Q: The target is a VOC family protein from unclassified Salinibacterium: MKTNPYLSFRDNAREALTYYQSVFGGTTEIHTFADFNASEDPDEQEWVMHGQLESPAGITLMMADTPKTQEYAPGGPMSISIAGFLSEKAAIENYWDKLCDGGRIDMPLERAEWGGIFGMVLDRYSVNWIVSISDDNETR

The starting antibody Fv is: VH: QVQLVQSGAEVKKPGSSVKVSCKASGYTFTSSAISWVRQAPGQGLEWIGGIFPQYNYANYNAKFQGRVTITVDKSTTTAYMELSSLRSEDTAVYFCARDPNYSSPDNTGVWGQGTTVTVSS VL: DIQMTQSPSSLSASVGDRVTITCKASQSVNIFLAWYQQKPGKAPKFLIYAADTLQSGVPDRFSGSGSGTDFTLTISSLQPEDFATYFCQQERYYPFTFGQGTKLEIK

Folding the sequences together gives this model.
Amino acid sequence: MKTNPYLSFRDNAREALTYYQSVFGGTTEIHTFADFNASEDPDEQEWVMHGQLESPAGITLMMADTPKTQEYAPGGPMSISIAGFLSEKAAIENYWDKLCDGGRIDMPLERAEWGGIFGMVLDRYSVNWIVSISDDNETR
Amino acid sequence: QVQLVQSGAEVKKPGSSVKVSCKASGYTFTSSAISWVRQAPGQGLEWIGGIFPQYNYANYNAKFQGRVTITVDKSTTTAYMELSSLRSEDTAVYFCARDPNYSSPDNTGVWGQGTTVTVSS
Amino acid sequence: DIQMTQSPSSLSASVGDRVTITCKASQSVNIFLAWYQQKPGKAPKFLIYAADTLQSGVPDRFSGSGSGTDFTLTISSLQPEDFATYFCQQERYYPFTFGQGTKLEIK
């Protein structure tokens, strides 16, 4: 049993999925509204009904475009957390750099007062990311 | 319902300090950043700095380097902006604003009513 | 610091007119651009964030568009309460700089 982030977009989930593939690597899968005969609106036929990324590091992102019959309200109380250990630091810093490209760095990825490395970025698709790297000697 | 209420007007002498308060209500205080912006008489808007209350982390406009401190008190849901070494050109209306958080469920940005700070000898 | 330049600096228009105000950034701010309305003696009000997303409670006659360096605020059918000064603000790079403002006056 797993939980995965499911991101909602107005009409650009395909571009977002390509971007996240460039950040995390891995494979993508796209099913359109046309593929499932899920919309009668000609503008929505090539919109993403379900998109999915599976990265080599085991990161899964899912996403879809929002049909015109539904309200699209970007935002919410959620951020996506990437959390790892010092052994993963180089990989996480690489993800961080790519997430920051075209984004807004609200807290730079730096050592926090509580001892870990912590950062916060709003990416180019308005997705909030919290990135943390725990020390090997943090209390367990 | 979302509301920011600021402290009252201040008249200050050059070289002194001013501390403006901004009481937030109607939302989860830690869910959004608070910005401070000023407007000198007849002028446009100038961003002073902002704070993320959840992390007690502030960003500042370097123009105010060393003269401004932005803080929060989570228990009273109040943000503060203190400006020191005041000059006559610091005469302005000072606003706090709740930034729309792209992740905020209500996406409501709001400004406080403003606090007039007059610096004169 | 990123320079934000609004055009025009002022304009006169009649109720019912379509009005367009532009904002140009000195370098790309992606979608991190907000629009504000300010009436004399009042605090500004949020209209739009993320270039094109209306603040809750803002009438749908307001719309925003653009990304990168060029942004537009449009009022599709001007109402009496829309006569105000409008500001853009980039929100990508600290410090978050404002445009100089556009004053919208009745005829």
């Amino acid at each position: 049993m797993k939980t995965n982030p499911y991101l909602s977009f107005r009409d650009n989930a395909r571009e977002a999925l390509t971007y996240y593939q460039s950040v995390f690597g891995g494979t993508t899968e796209i099913h359109t509204f046309a593929d499932f005969n899920a919309s009668e609106d000609p503008d929505e036929q090539e919109w993403v009904m379900h998109g999915q990324l599976e990265s080599p590091a085991g990161i899964t992102l899912m996403m879809a475009d929002t049909p015109k019959t539904q309200e699209y309200a970007p935002g919410g109380p959620m951020s996506i957390s990437i959390a790892g250990f010092l052994s993963e630091k180089a990989a996480i810093e690489n993800y961080w750099d790519k997430l920051c490209d075209g984004g807004r760095i609200d807290m730079p990825l730096e050592r926090a007062e509580w001892g870990g490395i912590f950062g916060m970025v709003l990416d180019r698709y308005s997705v909030n990311w919290i990135v943390s790297i725990s020390d090997d000697n943090e209390t367990r | 319902q979302v509301q920011l209420v600021q402290s009252g007007a201040e008249v200050k002498k050059p070289g002194s300090s001013v501390k403006v308060s901004c009481k937030a209500s109607g939302y989860t205080f830690t869910s959004s950043a608070i910005s401070w912006v000023r407007q000198a008489p007849g002028q446009g808007l100038e961003w002073i700095g902002g704070i993320f209350p959840q992390y007690n982390y502030a960003n500042y406009n370097a123009k105010f380097q060393g003269r401004v401190t932005i803080t929060v008190d989570k228990s009273t849901t109040t943000a503060y902006m203190e400006l020191s070494s005041l000059r006559s050109e610091d005469t302005a209306v000072y606003f706090c604003a709740r930034d729309p958080n792209y992740s905020s469920p209500d996406n409501t940005g709001v400004w406080g009513q403003g606090t007039t700070v007059t610096v004169s000898s | 610091d990123i320079q934000m330049t609004q055009s025009p600096s002022s304009l006169s228009a009649s109720v019912g007119d379509r009005v367009t105000i532009t904002c140009k950034a000195s370098q790309s701010v992606n979608i991190f651009l907000a629009w504000y309305q300010q009436k004399p003696g009042k605090a500004p009000k949020f209209l739009i964030y993320a270039a094109d997303t209306l603040q809750s409670g803002v009438p749908d006659r307001f719309s925003g568009s653009g990304s990168g360096t060029d942004f537009t605020l449009t009022i599709s059918s001007l109402q009496p309460e829309d006569f105000a000064t409008y500001f853009c603000q980039q929100e990508r790079y600290y410090p978050f700089t404002f445009g100089q403002g556009t004053k919208l006056e009745i005829k």

A: All structures and outcomes here come from computational predictions of the binding interface, not from measurements.

Q: Numbering sequentially along each chain, with H: and L: marking the binder's heavy and light chains, what does H:Y55->F/H:N101->Q/H:S104->A do?

A: It ranks lower than the start, which remains the baseline. Originally, H:Y55 in CDR-H2 rests against target M107, F118 and M120. In CDR-H3, H:N101 grazes target N128 and H:S104 shares a backbone hydrogen bond with target G76. The variant has no reliable predicted placement, and no single swap can be blamed.

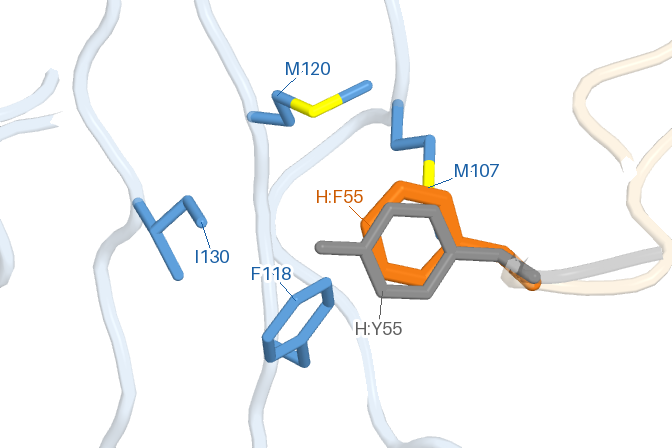
H:Y55->F is overlaid on the earlier pose, with the old side chain gray, the new one orange, and target M107, F118, M120 and I130 blue. Throughout, dashed lines are the polar contacts of just the one model drawn; the discussion ignores those that don't recur across predictions.

Q: What about H:N59->F in CDR-H2?

A: That ranks far lower. The asparagine lightly touches target D106, and with phenylalanine the binding arrangement becomes uncertain. A bulky, nonpolar ring may be a poor neighbor for that acidic residue.

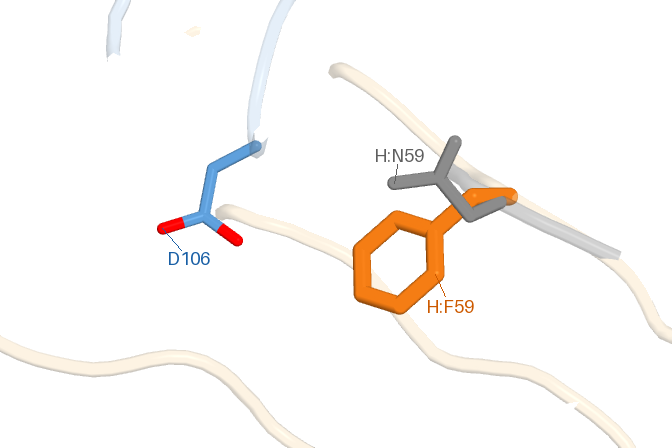
H:N59->F is shown on the earlier pose beside target D106.

Q: How does H:Y55->T fare?

A: The design ranks far below the baseline. Tyrosine covers the hydrophobic patch of target M107, F118 and M120, whereas the threonine variant cannot be placed with confidence. Its short, branched side chain probably lacks the reach to cover those residues.

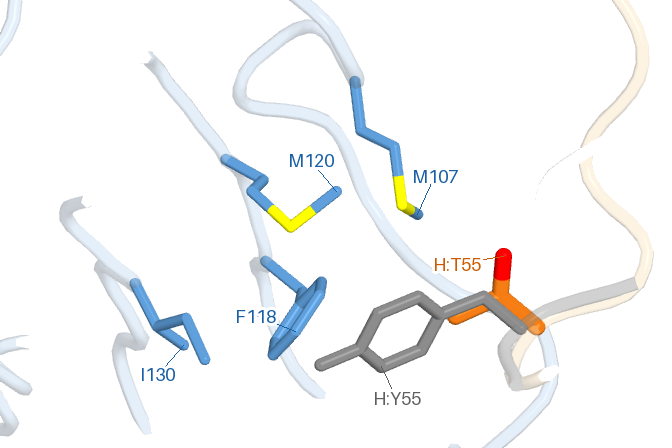
H:Y55->T is superimposed on the earlier pose near target M107, F118 and M120.

Q: And L:T53->Y, in CDR-L2?

A: It ranks higher and becomes the baseline. Threonine only brushes target P74, while tyrosine lies against both Y72 and P74 in that target loop. The framework residue L:Y49 also gains contact with P74. Aromatic rings offer broad surfaces to proline and to other rings, which likely explains the gain.

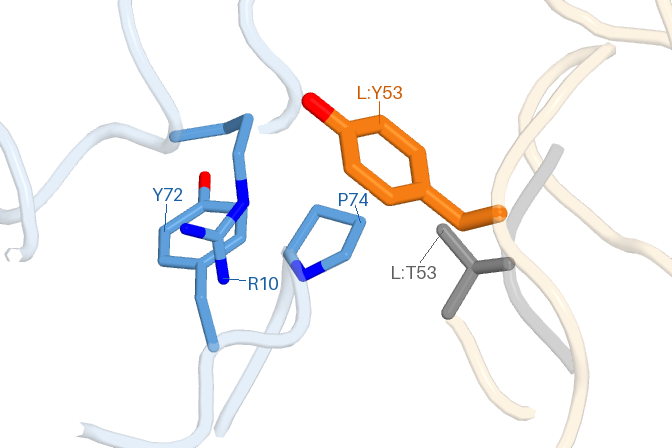
L:T53->Y appears with target R10, Y72 and P74.

Q: What comes of H:F52->Y/H:Y102->H/L:R92->K?

A: This round ranks far lower. In the baseline, H:F52 sits against target D106 and M120, while H:Y102 in CDR-H3 hydrogen-bonds to target D106 and contacts L122 and N128. L:R92 in CDR-L3 lies on target G102 and bonds to the backbone of G103. The swaps look conservative, but together they leave no trustworthy pose, and their effects cannot be separated.

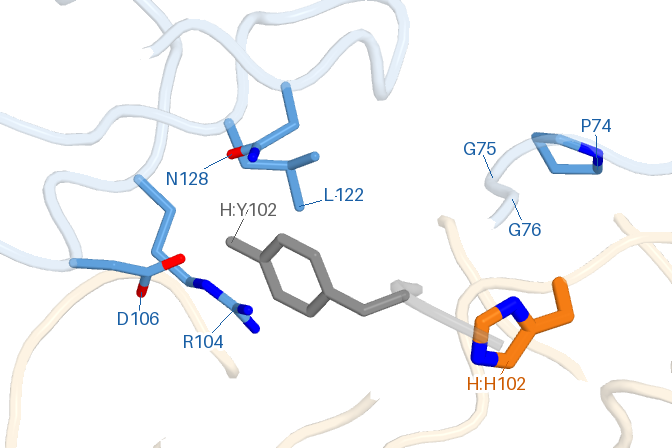
H:Y102->H is laid onto the earlier pose among target residues including D106, L122 and N128.

Q: What happens with H:Y57->A?

A: It also ranks far lower. This CDR-H2 tyrosine leans on target M107, and without it the prediction settles on no clear docking. Alanine removes the whole ring, so the likely cost is lost packing against the methionine.

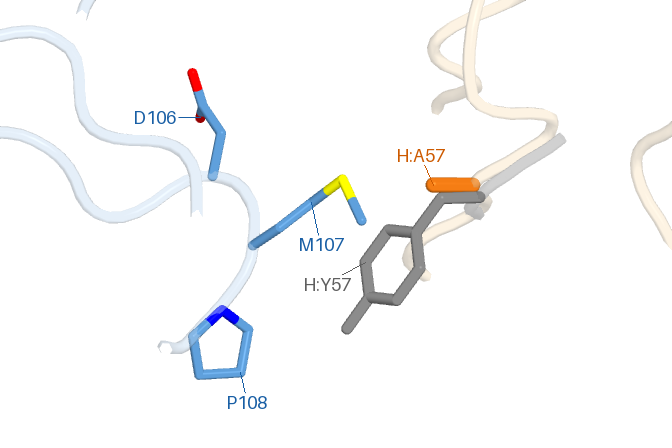
H:Y57->A is overlaid on the earlier pose by target D106, M107 and P108.

Q: Where does H:Y102->N/L:Y53->N/L:Y94->F land?

A: Lower than the baseline, so all three tyrosines stay. H:N102 gives up the contacts with target D106, L122 and N128 and merely grazes G76. L:N53 keeps just a light touch on target P74, and L:Y49 loses its packing there. In CDR-L3, L:F94 has no hydroxyl and loses the hydrogen bond to target D106. Any of these losses could contribute.

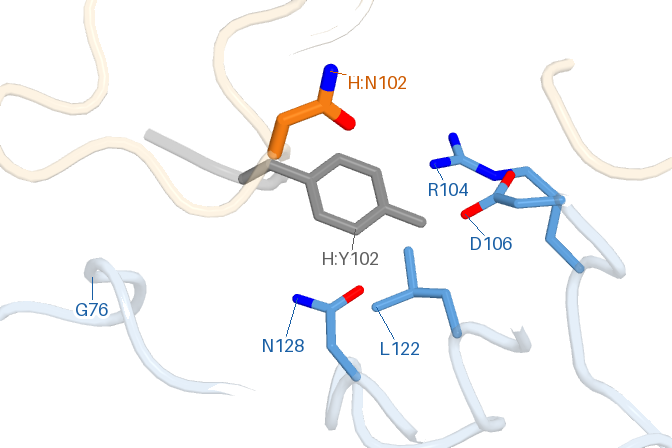
H:Y102->N is drawn with target G76, R104, D106, L122 and N128.

Q: How about H:Y102->F/H:S104->A/L:E91->D?

A: The combination ranks higher, and all three swaps enter the baseline. L:D91 in CDR-L3 keeps the backbone hydrogen bond to target R104 and adds a salt bridge with it, perhaps because the shorter acid positions its charge better. H:A104 nestles against target A73, where serine only skimmed P77.

H:F102 stays against target N128 but loses the D106 bond and L122 contact, and H:N107 loses a hydrogen bond to the backbone of target P74. The gains apparently outweigh these losses, though this round credits no swap individually.

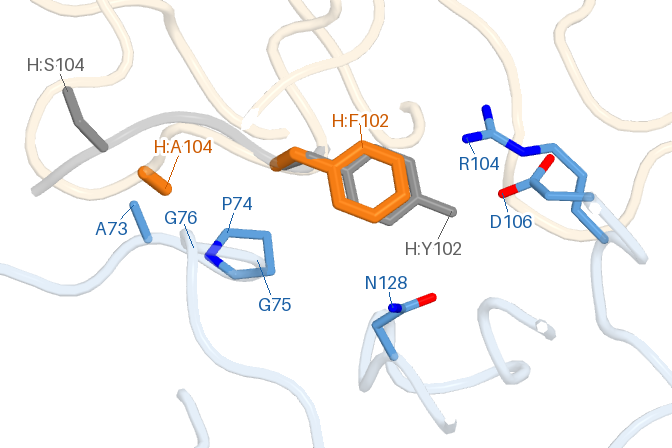
H:Y102->F/H:S104->A is shown with target residues including A73, R104, D106 and N128.

Q: What does L:Y94->H do?

A: The variant ranks lower. Tyrosine both presses against target D106 and hydrogen-bonds to it, while histidine makes no consistent contact with the target. L:Y49 also loses its packing on target P74. Histidine can form hydrogen bonds, but it may be too short to make this one.

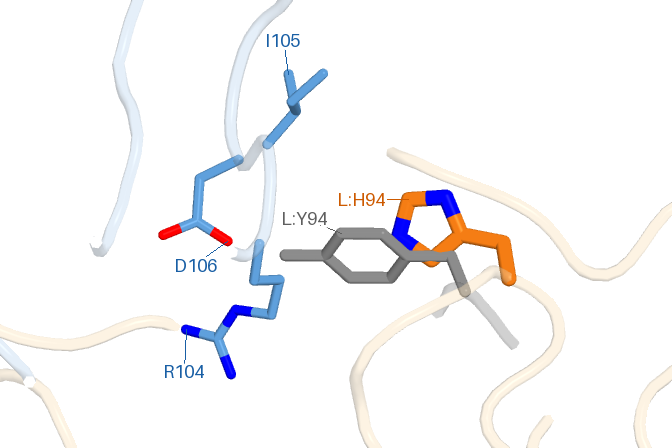
L:Y94->H appears beside target R104, I105 and D106.

Q: And H:A33->Q, in CDR-H1?

A: This one ranks higher and is carried forward. Alanine has no stable target contact, and glutamine just reaches target R104. Elsewhere, L:Y53 gains packing against target R10, and L:Y94 against target R104. The glutamine's faint contact hardly explains the result, so the benefit may come from a small adjustment of the wider interface.

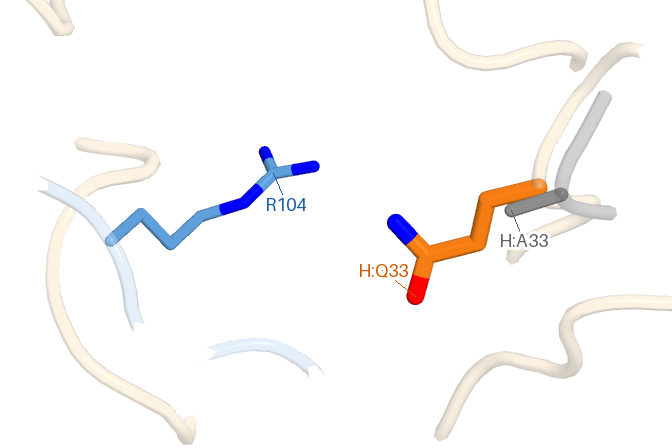
H:A33->Q is drawn next to target R104.

Q: What is the result of L:F32->K?

A: It ranks far lower. The CDR-L1 phenylalanine lies across target G103, L122 and R124, and the lysine variant has no dependable pose. Lysine removes a flat hydrophobic surface and would bring positive charge near R124, either of which could be unfavorable.

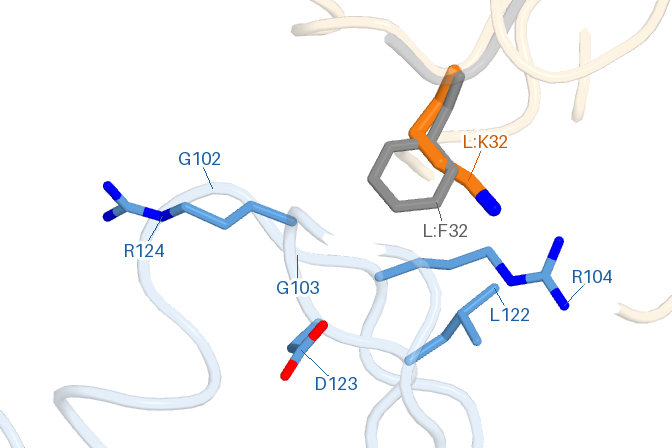
L:F32->K is superimposed on the earlier pose near target G103, L122 and R124.

Q: How does H:N101->W compare?

A: It ranks about level, so the baseline keeps asparagine. By now H:N101 touches target L122 and shares a backbone hydrogen bond with target G76. Tryptophan preserves both and adds packing on target P74 and S126. However, H:S31, L:F32 and L:Y53 lose their contacts with target P77, R124 and R10, respectively. The local gains seem to be offset elsewhere.

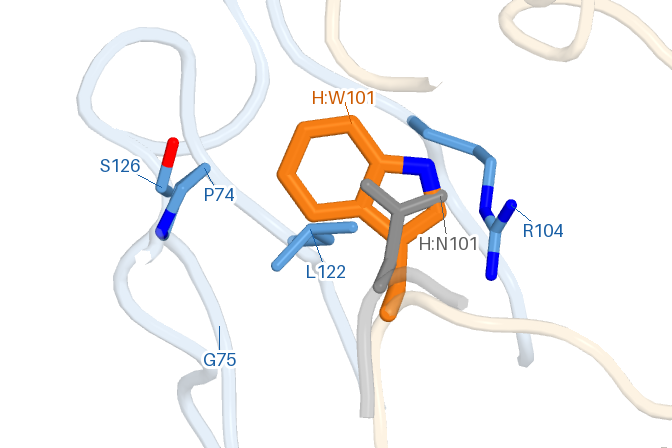
H:N101->W is shown with target P74, G75, R104, L122 and S126.

Q: What about H:N59->D/H:P105->V/L:N30->T?

A: Together they rank far lower. In the baseline, H:N59 hydrogen-bonds to the backbone of target D106, H:P105 brushes target P77, and L:N30 grazes target G102 and R124. No convincing pose emerges for the variant. Aspartate might lose that bond and repel D106, and replacing proline might loosen CDR-H3, but the cause is unresolved.

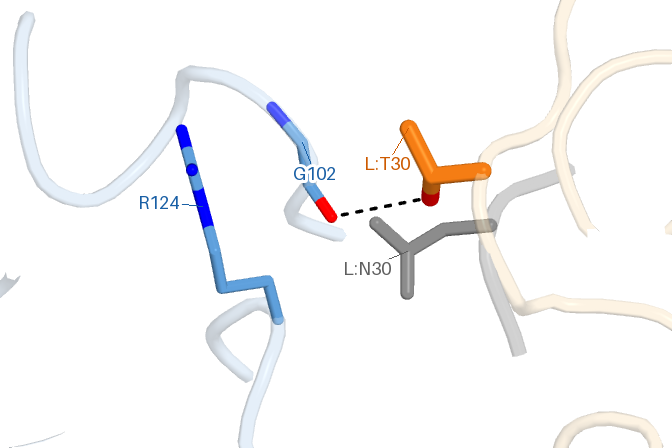
L:N30->T appears with target G102 and R124.

Q: Where does L:Y53->K rank?

A: Far below the baseline. Tyrosine spans target R10, Y72 and P74, whereas lysine retains only P74. H:S31 also loses target P77, and the backbone bond to target G76 passes from H:N101 to H:S103. As with threonine and asparagine here, a side chain without the ring seems to cover too little surface, and lysine's charge may also be unwelcome near R10.

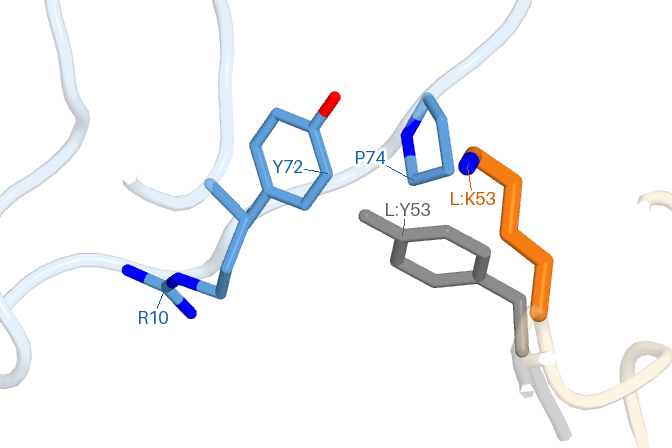
L:Y53->K is drawn against target R10, Y72 and P74.

Q: What happens with H:Y55->M?

A: The ranking is essentially unchanged, and tyrosine stays. Methionine holds on to target M107 but drops F118 and M120. Given the threonine result, a long hydrophobic side chain that reaches M107 may be enough. Phenylalanine appears only alongside other swaps, so its round does not test that idea.

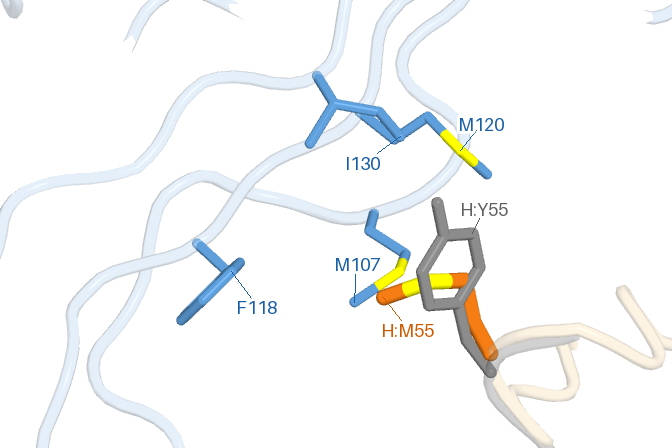
H:Y55->M is shown near target M107, F118, M120 and I130.

Q: And H:F102->Y?

A: Restoring tyrosine ranks far lower, so phenylalanine stays. The ring leaves target N128 for L122 and S126, and backbone bonding to target G76 shifts from H:N101 to H:Y102 and H:S103. L:N30 gains a bond to the backbone of target G102, but H:S31 loses target P77 and H:D99 loses its salt bridge with target R104. The added hydroxyl appears to rearrange CDR-H3 at that salt bridge's expense. This single swap supports phenylalanine here, at least in this baseline.

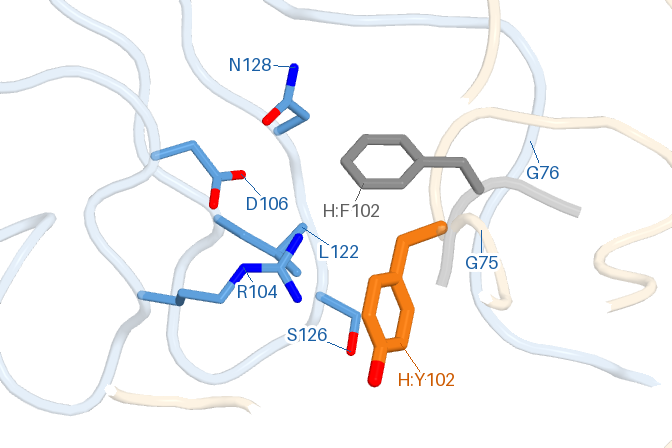
H:F102->Y appears among target residues including G76, R104, L122, S126 and N128.

Q: Which design is best overall?

A: The one carrying H:A33->Q/H:Y102->F/H:S104->A/L:T53->Y/L:E91->D, which ranks far higher than the start and has a confidently predicted interface. Its sequence is: VH: QVQLVQSGAEVKKPGSSVKVSCKASGYTFTSSQISWVRQAPGQGLEWIGGIFPQYNYANYNAKFQGRVTITVDKSTTTAYMELSSLRSEDTAVYFCARDPNFSAPDNTGVWGQGTTVTVSS VL: DIQMTQSPSSLSASVGDRVTITCKASQSVNIFLAWYQQKPGKAPKFLIYAADYLQSGVPDRFSGSGSGTDFTLTISSLQPEDFATYFCQQDRYYPFTFGQGTKLEIK

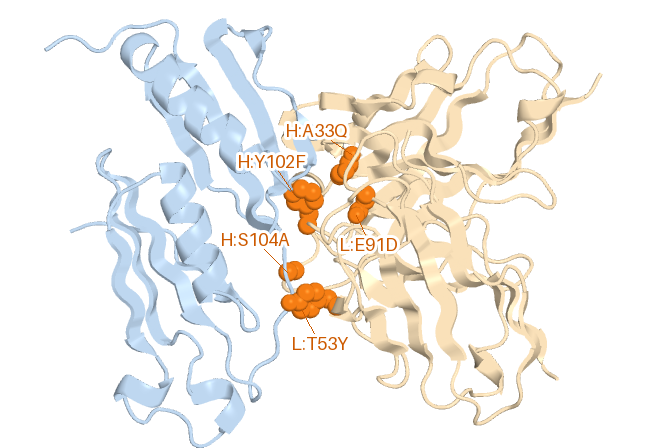
The whole final complex shows the target in pale blue and the binder in pale orange, with side chains that differ from the start as orange spheres.

Q: What does this target want from a binder?

A: The predictions favor acidic and hydrogen-bonding partners for the target strand bearing R104 and D106. H:D99 and L:D91 form salt bridges with R104, while L:Y94 and L:F96 pack against it and H:Q33 sits close by. D106 takes hydrogen bonds from L:Y94 and, through its backbone, H:N59. The target's loop glycines offer further backbone bonds, G76 to H:N101 and G103 to L:R92.

Around these, the predictions favor large hydrophobic side chains, mostly aromatic. H:F52, H:Y55 and H:Y57 cover the target's M107, F118 and M120 patch, with methionine tolerated at H:55. L:F32 covers target G103, L122 and R124, L:Y53 spans target R10, Y72 and P74, and H:F102 meets target N128.

They disfavor small side chains at H:55 or H:57, lysine at L:32 or L:53, phenylalanine at H:59, histidine at L:94 and a return to tyrosine at H:102. Extra bulk at H:101 brings no predicted benefit, so new contacts need weighing against those lost elsewhere.